The target is a putative hydrolase from Sphingobium, and the binder is a nanobody.

Target sequence: MHPAFGQKLAGRDYVERPGAYAFILDAEGRLALIRPQAGRHFLPGGGIEAGETPTDCLLREIVEEMGWRGRVTAELGQATLFTQGIDGRCWTIRAHYFRADLIERLPMDGEHDCLWMAPSHAAPLLTRESDRWALGRFLLGRAD

Starting nanobody: EVQLVESGGGLVQAGGSLRLSCVASGITIDDNFQAWYRQPPGNERDWVATILGSGTNYADSVKGRFTVSRDNAKNTLYLQMNSLEPEDTATYYCWDDPHNIWGQGTLVTVSS

A model of the two together, with the target as the first chain:
């Protein structure tokens, strides 16, 4: 059973948005967060495009957002988030969570600021409730 | 209104014990994600303990000395602190998700 977060508003059309997101640690055990703008923090990852598996999506997003080739090392579970974008569009996000490692830095810059912090400090900062829940499970050492 | 209220702080000698309580109102504490943090004087807020469902985890500096627990019937999160050290002196805060809210804090002072 996948947990669900947020509140689905009555009478609104929700568009499905499957996505893949990762917990990535550095050698010091710090967790990577993506900050596309001040005050908003996310796990590395994004929406699954046509023809991609969740793993394909995650590895592509790590390249795009961080400038690294990554490797998935564990599947950690799934969650659903009902949310509304700034344009008023309503989304049902089907989030797939993974553990991943950075393997090789590529000759490119990532698209967003990347912050590294103790995983235990990240939970109150993450914008999405589903990401906070997933981080809580990660902190307990649970794998699928 | 949704609130978390910590209590049980105070002055204690090194080696002593305290039990902190965090009472929730306006929400029901269940098997969700809660944590304790602490802020030593003049320092950043540091993580102390996490509880999610029946699972718990602790900062290395408190492992074996502190225990987090929850009583859903009393809508209360607890932190049992044993073998207190002067370095444990801090304001202690509880945090609750899904609401992403903090309590007001309770001061613990451990004298040598």
């Amino acid at each position: 059973m996948h947990p669900a977060f947020g509140q689905k508003l009555a009478g609104r059309d929700y568009v499905e948005r499957p996505g893949a997101y990762a917990f990535i640690l550095d050698a010091e055990g710090r967790l990577a967060l993506i900050r596309p703008q001040a005050g908003r923090h996310f796990l590395p990852g994004g929406g699954i495009e046509a023809g991609e598996t969740p793993t394909d999506c995650l590895l592509r997003e790590i390249v795009e957002e961080m400038g690294w080739r990554g490797r998935v090392t564990a599947e950690l579970g799934q969650a659903t988030l009902f949310t509304q974008g700034i344009d008023g569009r309503c989304w049902t996000i089907r989030a797939h969570y993974f553990r991943a490692d950075l393997i090789e830095r590529l000759p490119m810059d990532g698209e967003h600021d990347c912050l590294w912090m103790a995983p235990s400090h990240a939970a109150p900062l993450l914008t999405r409730e589903s990401d906070r829940w997933a981080l809580g499970r990660f902190l307990l050492g649970r794998a699928d | 209104e949704v609130q978390l209220v910590e209590s049980g702080g105070g002055l204690v000698q090194a080696g002593g014990s305290l039990r902190l309580s965090c009472v929730a109102s306006g929400i029901t504490i269940d098997d969700n994600f809660q944590a304790w943090y602490r802020q030593p004087p003049g320092n950043e807020r540091d993580w102390v303990a996490t509880i999610l469902g029946s699972g718990t985890n602790y900062a290395d500096s408190v492992k074996g000395r502190f225990t987090v627990s929850r009583d859903n019937a009393k809508n209360t999160l607890y932190l049992q602190m044993n073998s207190l050290e002067p370095e444990d002196t801090a304001t202690y805060y509880c945090w609750d998700d899904p609401h992403n809210i903090w309590g007001q804090g309770t001061l613990v002072t451990v004298s040598s």

Every structure here is a computed model, and the effect of each sequence change is inferred from how a structure prediction model scores the interface, not measured in a laboratory.

## N100Y

What happens when a small polar residue in the third binding loop (CDR3) becomes a large aromatic one? The baseline, for now the starting nanobody, has Asn100 there, counting straight along the chain. Its side chain hydrogen-bonds to the backbone of the target's Pro124 and rests against the target's Arg132. The swap is N100Y.

The mutant is predicted to impair binding severely, so the baseline stays as it is. The model doesn't settle on a placement for Tyr100, which leaves no new contacts to read. One plausible reason is size: Tyr is much bulkier than Asn and may not fit where Asn sat.

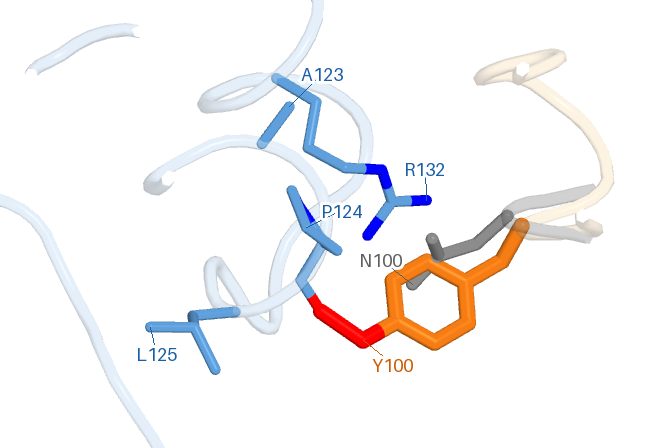
Close-up of N100Y, with the old side chain in gray, the new one in orange and the target's Ala123, Pro124, Leu125 and Arg132 in blue. The close-ups each come from a single predicted structure, whose polar contacts are dashed; the text goes by what most predictions agree on, which may be fewer bonds.

## G55K with D97S

Can the nanobody gain a positive charge in CDR2 while giving up a negative one in CDR3? This mutant carries two swaps, G55K and D97S. Gly55 only grazes the target's Leu140. Asp97 forms a salt bridge with the target's Arg132, but it also lies near Glu129, which carries the same negative charge as Asp97.

The mutant is expected to be a weaker binder than the baseline. Neither new side chain is placed with confidence, so the contacts don't explain the drop, and the pair can't show which swap is responsible.

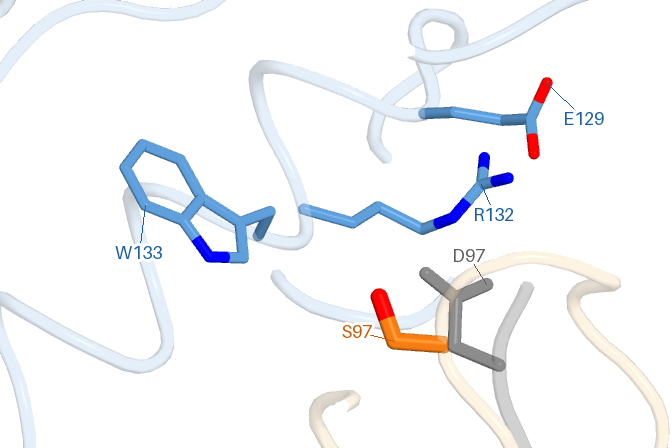
Close-up of D97S, with the target's Glu129, Arg132 and Trp133.

## D97S with P98V

What if Asp97 is replaced together with its neighbor? The swaps are D97S and P98V, made on the starting nanobody. Asp97 has the mixed surroundings just described: a salt bridge to Arg132 and an unfavorable neighbor in Glu129. Pro98 lies against Glu129, and its backbone hydrogen-bonds to Arg132.

This mutant is predicted to improve binding by a wide margin, and it becomes the baseline. Ser97 now makes a backbone hydrogen bond to Arg132, while Val98 keeps both of Pro98's contacts. Relief from the like charges of Asp97 and Glu129 may contribute, but the two swaps arrive together and the credit can't be divided.

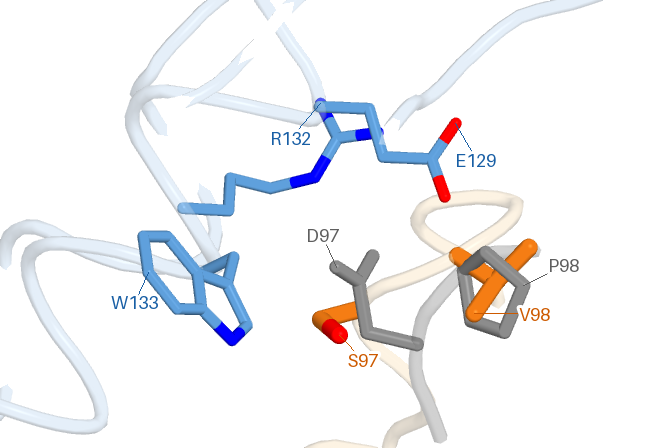
Close-up of D97S and P98V, with the target's Glu129, Arg132 and Trp133.

## F33W

Does a larger aromatic ring serve better in CDR1? In the baseline, Phe33 nestles against the target's Ala123, Arg132 and Gly136. The swap is F33W.

The mutant ranks lower than the baseline, which is kept. Yet Trp33 holds all three of Phe33's contacts and adds Leu135 and Leu139, so the contact list alone doesn't explain the result. Perhaps the bulkier side chain fits this spot less comfortably; more neighbors need not mean a better fit.

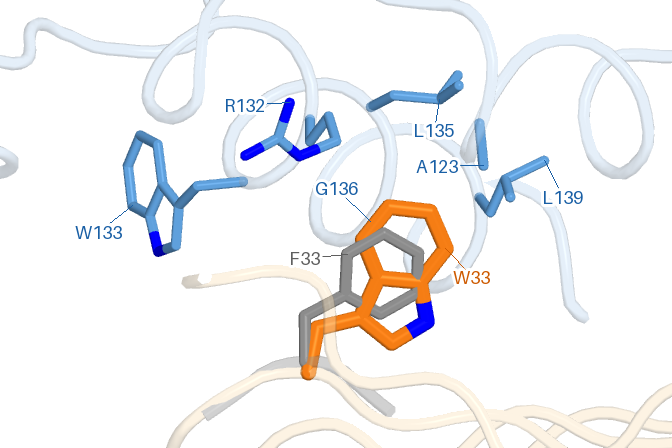
Close-up of F33W, with the target's Ala123, Arg132, Trp133, Leu135, Gly136 and Leu139.

## L52V with N100S

Can two contact residues be trimmed at once? The swaps are L52V, in CDR2, and N100S, in CDR3. Leu52 touches the target's Trp133, Gly136, Arg137 and Leu140. Asn100 bonds through its side chain to the backbone of Pro124, and leans on Pro124 and Arg132.

The predicted effect is strongly negative. Val52 reaches only Gly136 and Leu140. Ser100 keeps the hydrogen bond and the contact with Arg132 but loses its packing against Pro124, and Val98 drops away from Glu129. Both new side chains are smaller, so lost contact area is a likely reason, though the share of each swap stays unknown.

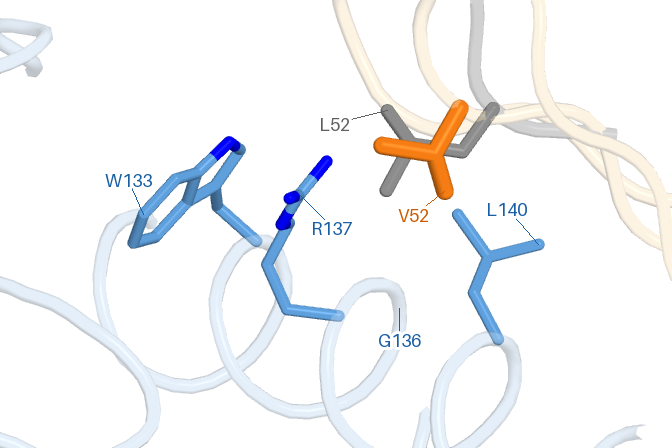
Close-up of L52V, with the target's Trp133, Gly136, Arg137 and Leu140.

## T50A with L52F

What if position 52 grows while nearby position 50 shrinks? The swaps are T50A and L52F, both in CDR2. Thr50 makes only slight contact with the target's Leu139 and Leu140, while Leu52 covers Trp133, Gly136, Arg137 and Leu140.

The mutant ranks level with the baseline, which is therefore kept. Ala50 now rests on Leu140, and Phe52 trades Leu140 for Gly141. Elsewhere, Phe33 gains Leu140 and loses Arg132, and the side-chain hydrogen bond of Asn57 moves from the backbone of Leu139 to that of Leu140. Gains and losses seem to balance.

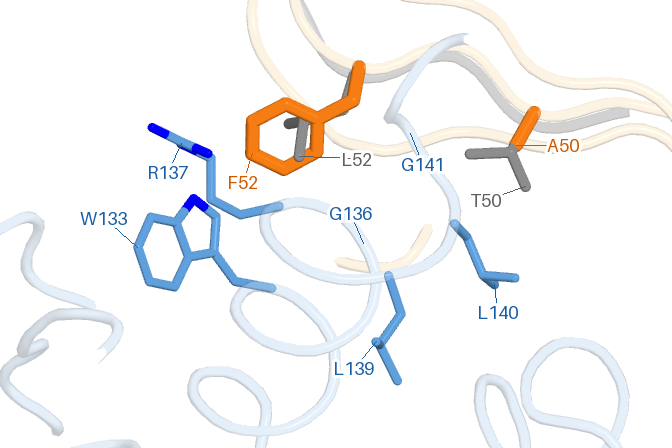
Close-up of L52F and T50A, with the target's Trp133, Gly136, Arg137, Leu139, Leu140 and Gly141.

## N100Y on the Ser97, Val98 baseline

Does the changed CDR3 make room for Tyr at position 100? The swap is again N100Y, now beside Ser97 and Val98. Asn100 still holds the backbone of Pro124 through its side chain and touches Pro124 and Arg132.

Again the mutant is expected to be a far weaker binder. As before, the model finds no placement for Tyr100 that it trusts, so the new contacts can't be described. The bulk of the ring remains a reasonable suspect.

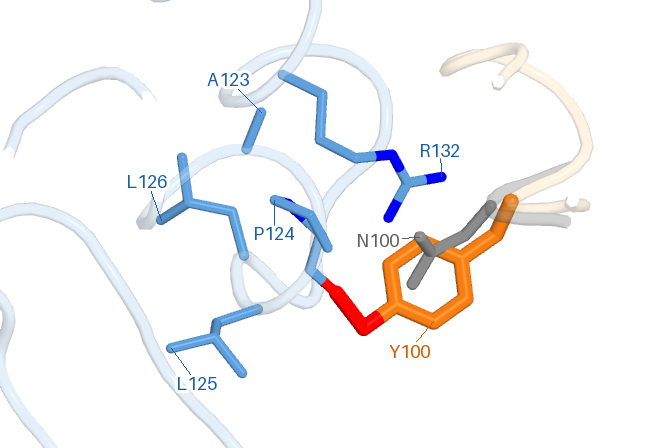
Close-up of N100Y on the later baseline, with the target's Ala123, Pro124, Leu125, Leu126 and Arg132.

## G55S with V98R

Could a positive charge at position 98 exploit the target's Glu129? The mutant combines V98R with a small change in CDR2, G55S. Val98 lies against Glu129 and bonds through its backbone to Arg132; Gly55 just brushes Leu140.

The mutant ranks lower. Arg98 does form a salt bridge with Glu129 and keeps the backbone bond to Arg132, while Ser55 makes only slight contact with Gly141. Meanwhile Leu52 loses Leu140, and Asn57 loses its hydrogen bond to the backbone of Leu139. One possible cost is that Arg98 brings a second positive charge close to Arg132, but the two swaps aren't separated here.

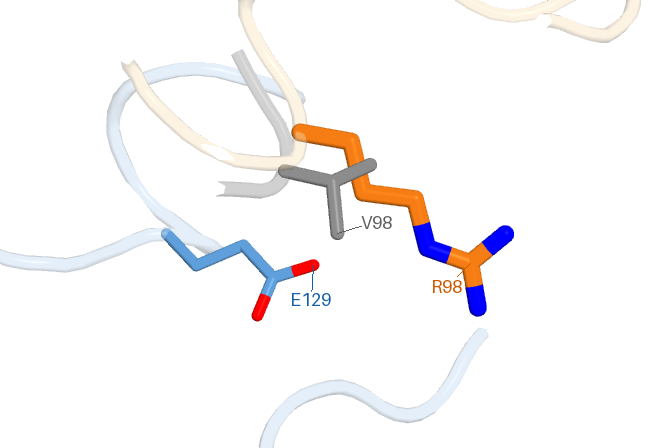
Close-up of V98R, with the target's Glu129.

## N57D

Does a negative charge suit the edge of CDR2? Asn57 uses its side chain to hydrogen-bond to the backbone of the target's Leu139. The swap is N57D, which keeps nearly the same size but adds charge.

The predicted effect is negative, and the baseline doesn't change. Asp57 loses the bond to Leu139 and only skims Leu140 and Arg142. Tyr37 picks up Ser120, but Leu52 lets go of Leu140. A likely reason is that Asp gives up a hydrogen bond without gaining firm contact in exchange.

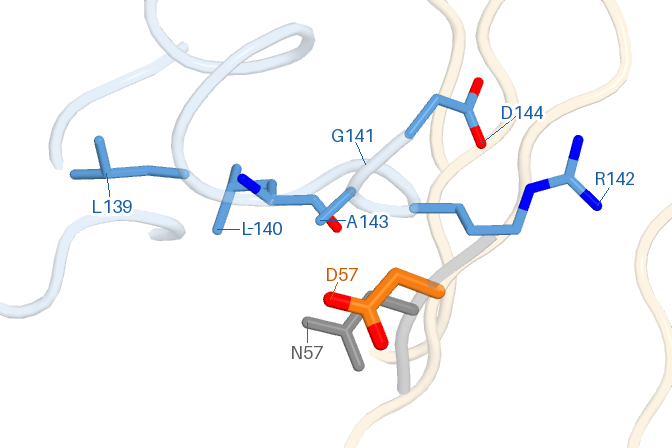
Close-up of N57D, with the target's Leu139, Leu140, Gly141, Arg142, Ala143 and Asp144.

## N57L

And what if the same position turns greasy instead? The swap is N57L, which also removes the side-chain hydrogen bond from Asn57 to the backbone of Leu139.

This mutant is expected to be a stronger binder, and Leu57 joins the baseline. The new side chain sits against Leu139 and Ala143 of the target. Hydrophobic contact with these nonpolar side chains probably more than repays the lost hydrogen bond, something Asp57 could not offer.

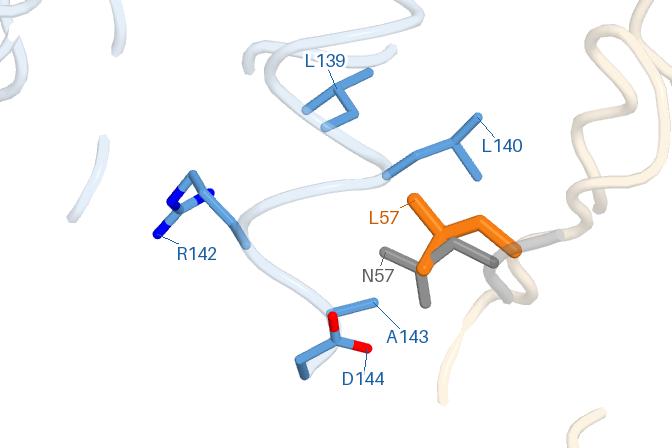
Close-up of N57L, with the target's Leu139, Leu140, Arg142, Ala143 and Asp144.

## G55K

What does Lys do at position 55 when it is the only change? Gly55 has just a faint contact with the target's Leu140. The swap is G55K, on the baseline that now holds Leu57.

The mutant ranks lower than the baseline. Lys55 does settle against Leu140, yet Val98, in another loop, loses its contact with Glu129. The added contact brings no predicted benefit, and the contacts give no clear reason for the drop.

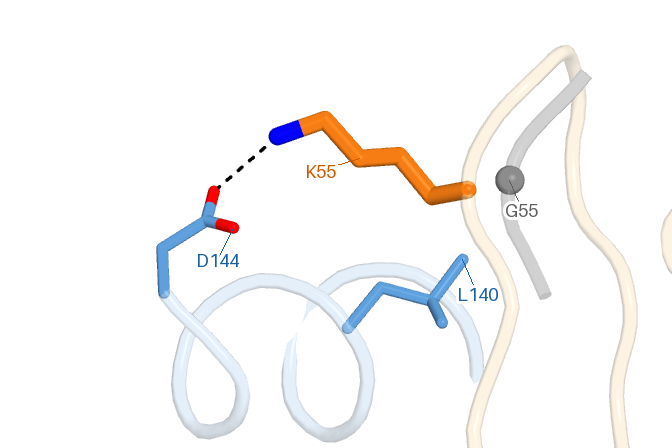
Close-up of G55K, with the target's Leu140 and Asp144.

## G53E

Can a residue that doesn't touch the target still matter? Gly53, in CDR2, has no lasting contact with it. The swap is G53E.

The predicted effect is strongly negative. Glu53 makes no lasting contact either, but Leu52 next door loses Arg137. Gly is the smallest and most flexible residue, so a larger, charged side chain may disturb the loop that positions Leu52.

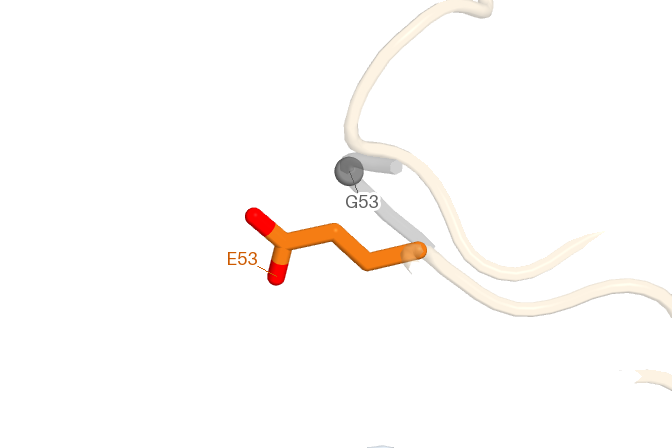
Close-up of G53E, where no target residue is close enough to be drawn.

## F33I

Is it enough for position 33 to be hydrophobic, or does the ring matter? Phe33 covers the target's Ala123, Arg132 and Gly136. The swap is F33I.

Binding is predicted to be impaired severely. Ile33 touches only Trp133, and the framework residue Asp46 loses its hydrogen bond to the target's His121. Ile is greasy but smaller and has no aromatic ring, which probably explains why it can't cover the same surface.

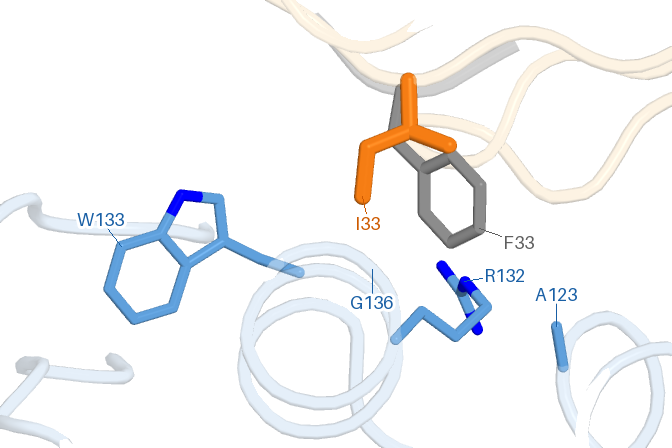
Close-up of F33I, with the target's Ala123, Arg132, Trp133 and Gly136.

## F33S with V98K

How does the interface respond when Phe33 shrinks to a small polar residue and position 98 gains a positive charge? The swaps are F33S and V98K. Phe33 has the contacts just described; Val98 lies against Glu129 and bonds through its backbone to Arg132.

The mutant is expected to be a weaker binder than the baseline. Ser33 has no lasting contact with the target, and Leu52 loses Arg137, whereas Lys98 retains both of Val98's contacts. The loss of the Phe33 ring is a natural suspect, but the paired swaps leave that unproven.

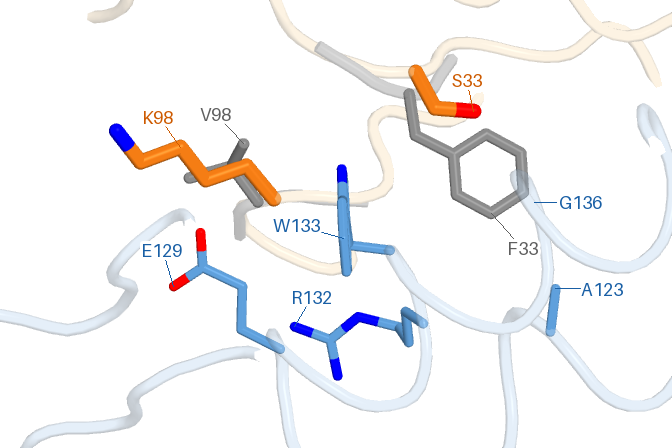
Close-up of V98K and F33S, with the target's Ala123, Glu129, Arg132, Trp133 and Gly136.

## T50V

What about position 50 on its own? In the current baseline, Thr50 in CDR2 has no lasting contact with the target. The swap is T50V, which replaces a polar group with a nonpolar one at almost the same size.

The mutant ranks higher and becomes the baseline. Val50 doesn't touch the target either, but the framework shifts: Tyr37 exchanges Pro124 for Ser120, Asp46 hydrogen-bonds to Ser120 instead of His121, and Trp47 gains Pro119. Phe33 gives up Ala123. The benefit seems to be indirect, and the contacts don't show how Val50 brings it about.

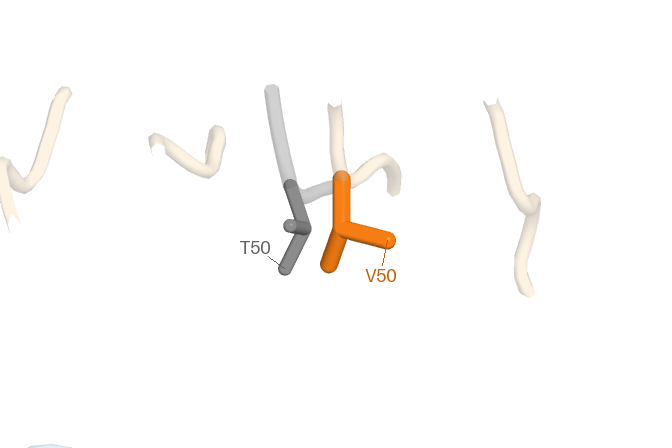
Close-up of T50V, where no target residue is close enough to be drawn.

## W95Y

Can a smaller aromatic residue stand in for Trp in CDR3? Trp95 packs against the target's Ala123, Pro124 and Arg132. The swap is W95Y.

The mutant is predicted to be a much weaker binder. Tyr95 gains a side-chain hydrogen bond to the backbone of Ala123 and still touches Pro124, but it loses Arg132. Leu57 also gains Leu139, which doesn't rescue the ranking. The smaller ring probably covers too little of the surface that Trp fills.

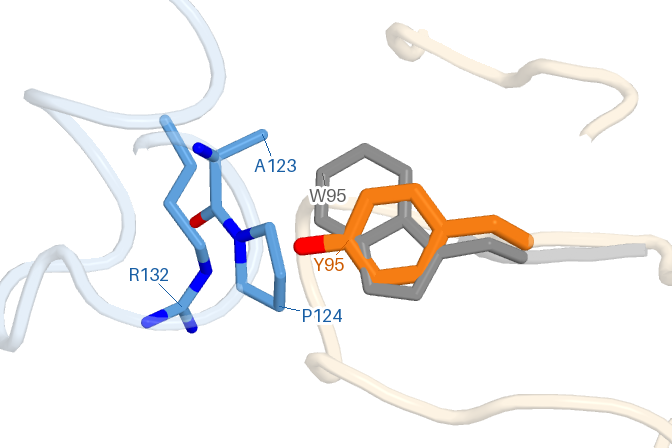
Close-up of W95Y, with the target's Ala123, Pro124 and Arg132.

## G55K on the Val50 baseline

Does Lys55 behave differently once Val50 is in place? The swap is G55K, and Gly55 still has only a faint contact with Leu140.

This time the mutant ranks about equal to the baseline, which stays. Lys55 again rests on Leu140. The contacts don't explain why the earlier penalty is absent, but a new contact at this position still brings no predicted gain.

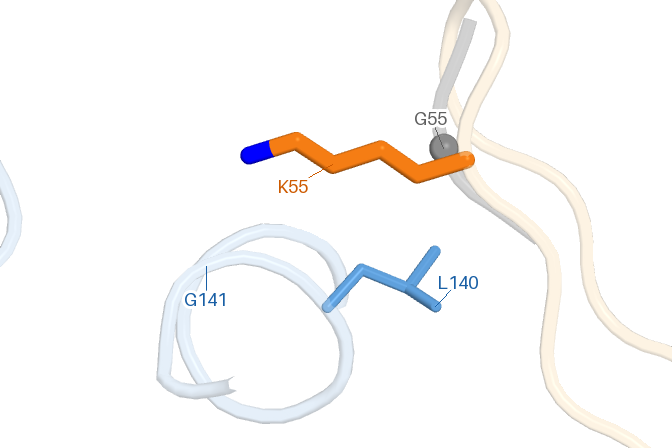
Close-up of G55K on the later baseline, with the target's Leu140 and Gly141.

## F33D with V98R

What do two opposite charges do at positions 33 and 98? The swaps are F33D and V98R. In the baseline, Phe33 lies against the target's Arg132, Leu135 and Gly136, and Val98 makes a backbone hydrogen bond to Arg132.

The predicted effect is strongly negative. The model trusts no placement for either new side chain, so there are no contacts to compare. Asp is smaller than Phe, charged and not aromatic, so it is a poor replacement for a ring resting on Leu135, though the blame can't be split between the swaps.

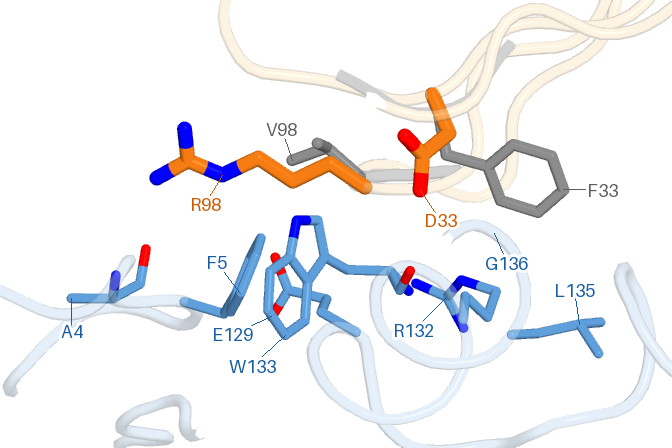
Close-up of F33D and V98R, with the variant laid onto the earlier design's pose beside the target's Ala4, Phe5, Glu129, Arg132, Trp133, Leu135 and Gly136.

## The best design

Which nanobody comes out on top? It is the T50V mutant, which differs from the start by T50V, N57L, D97S and P98V and is predicted to bind far better.

Final nanobody: EVQLVESGGGLVQAGGSLRLSCVASGITIDDNFQAWYRQPPGNERDWVAVILGSGTLYADSVKGRFTVSRDNAKNTLYLQMNSLEPEDTATYYCWDSVHNIWGQGTLVTVSS

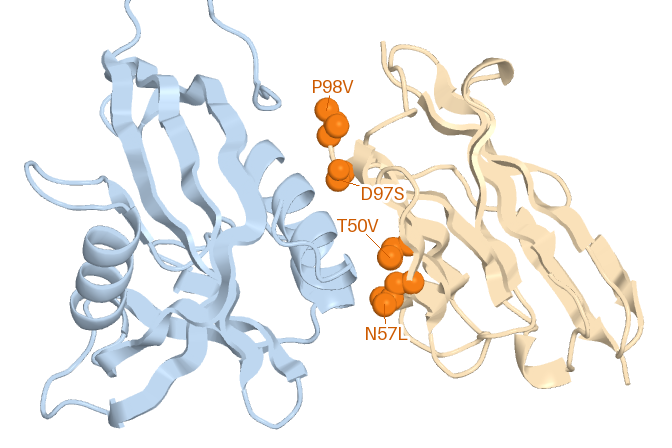
The whole final complex, with the target in pale blue, the binder in pale orange and the side chains that differ from the start as orange spheres.

## What this target wants from a binder

Which positions carry the interface? In the final model, Phe33, Leu52, Trp95 and Asn100 of the nanobody do much of the work, along with the backbone at Ser97 and Val98. They meet a helical surface of the target running from Ala123 and Pro124 through Arg132 to Leu140. Framework residues Tyr37, Asp46, Trp47 and Trp102 add contacts around Pro119, Ser120 and Pro124, but none of them is varied here.

What should each position hold? The predictions favor Phe at 33, since Trp and Ile each rank lower alone, and Trp at 95, where Tyr falls far behind. They favor Asn at 100 over Tyr; Ser is tried only alongside L52V. Leu works at 52, and Phe there holds level when paired with T50A. At 57, greasy Leu beats Asn, while Asp does worse. Val at 50 helps without touching the target.

What is best avoided? Position 53 looks safest as Gly, and Lys at 55 offers no predicted gain. Ser97 and Val98 do far better together than Asp97 and Pro98, though neither is tested alone. Arg or Lys at 98 appears only in mutants that rank lower, always with another swap, so caution there is sensible but not settled.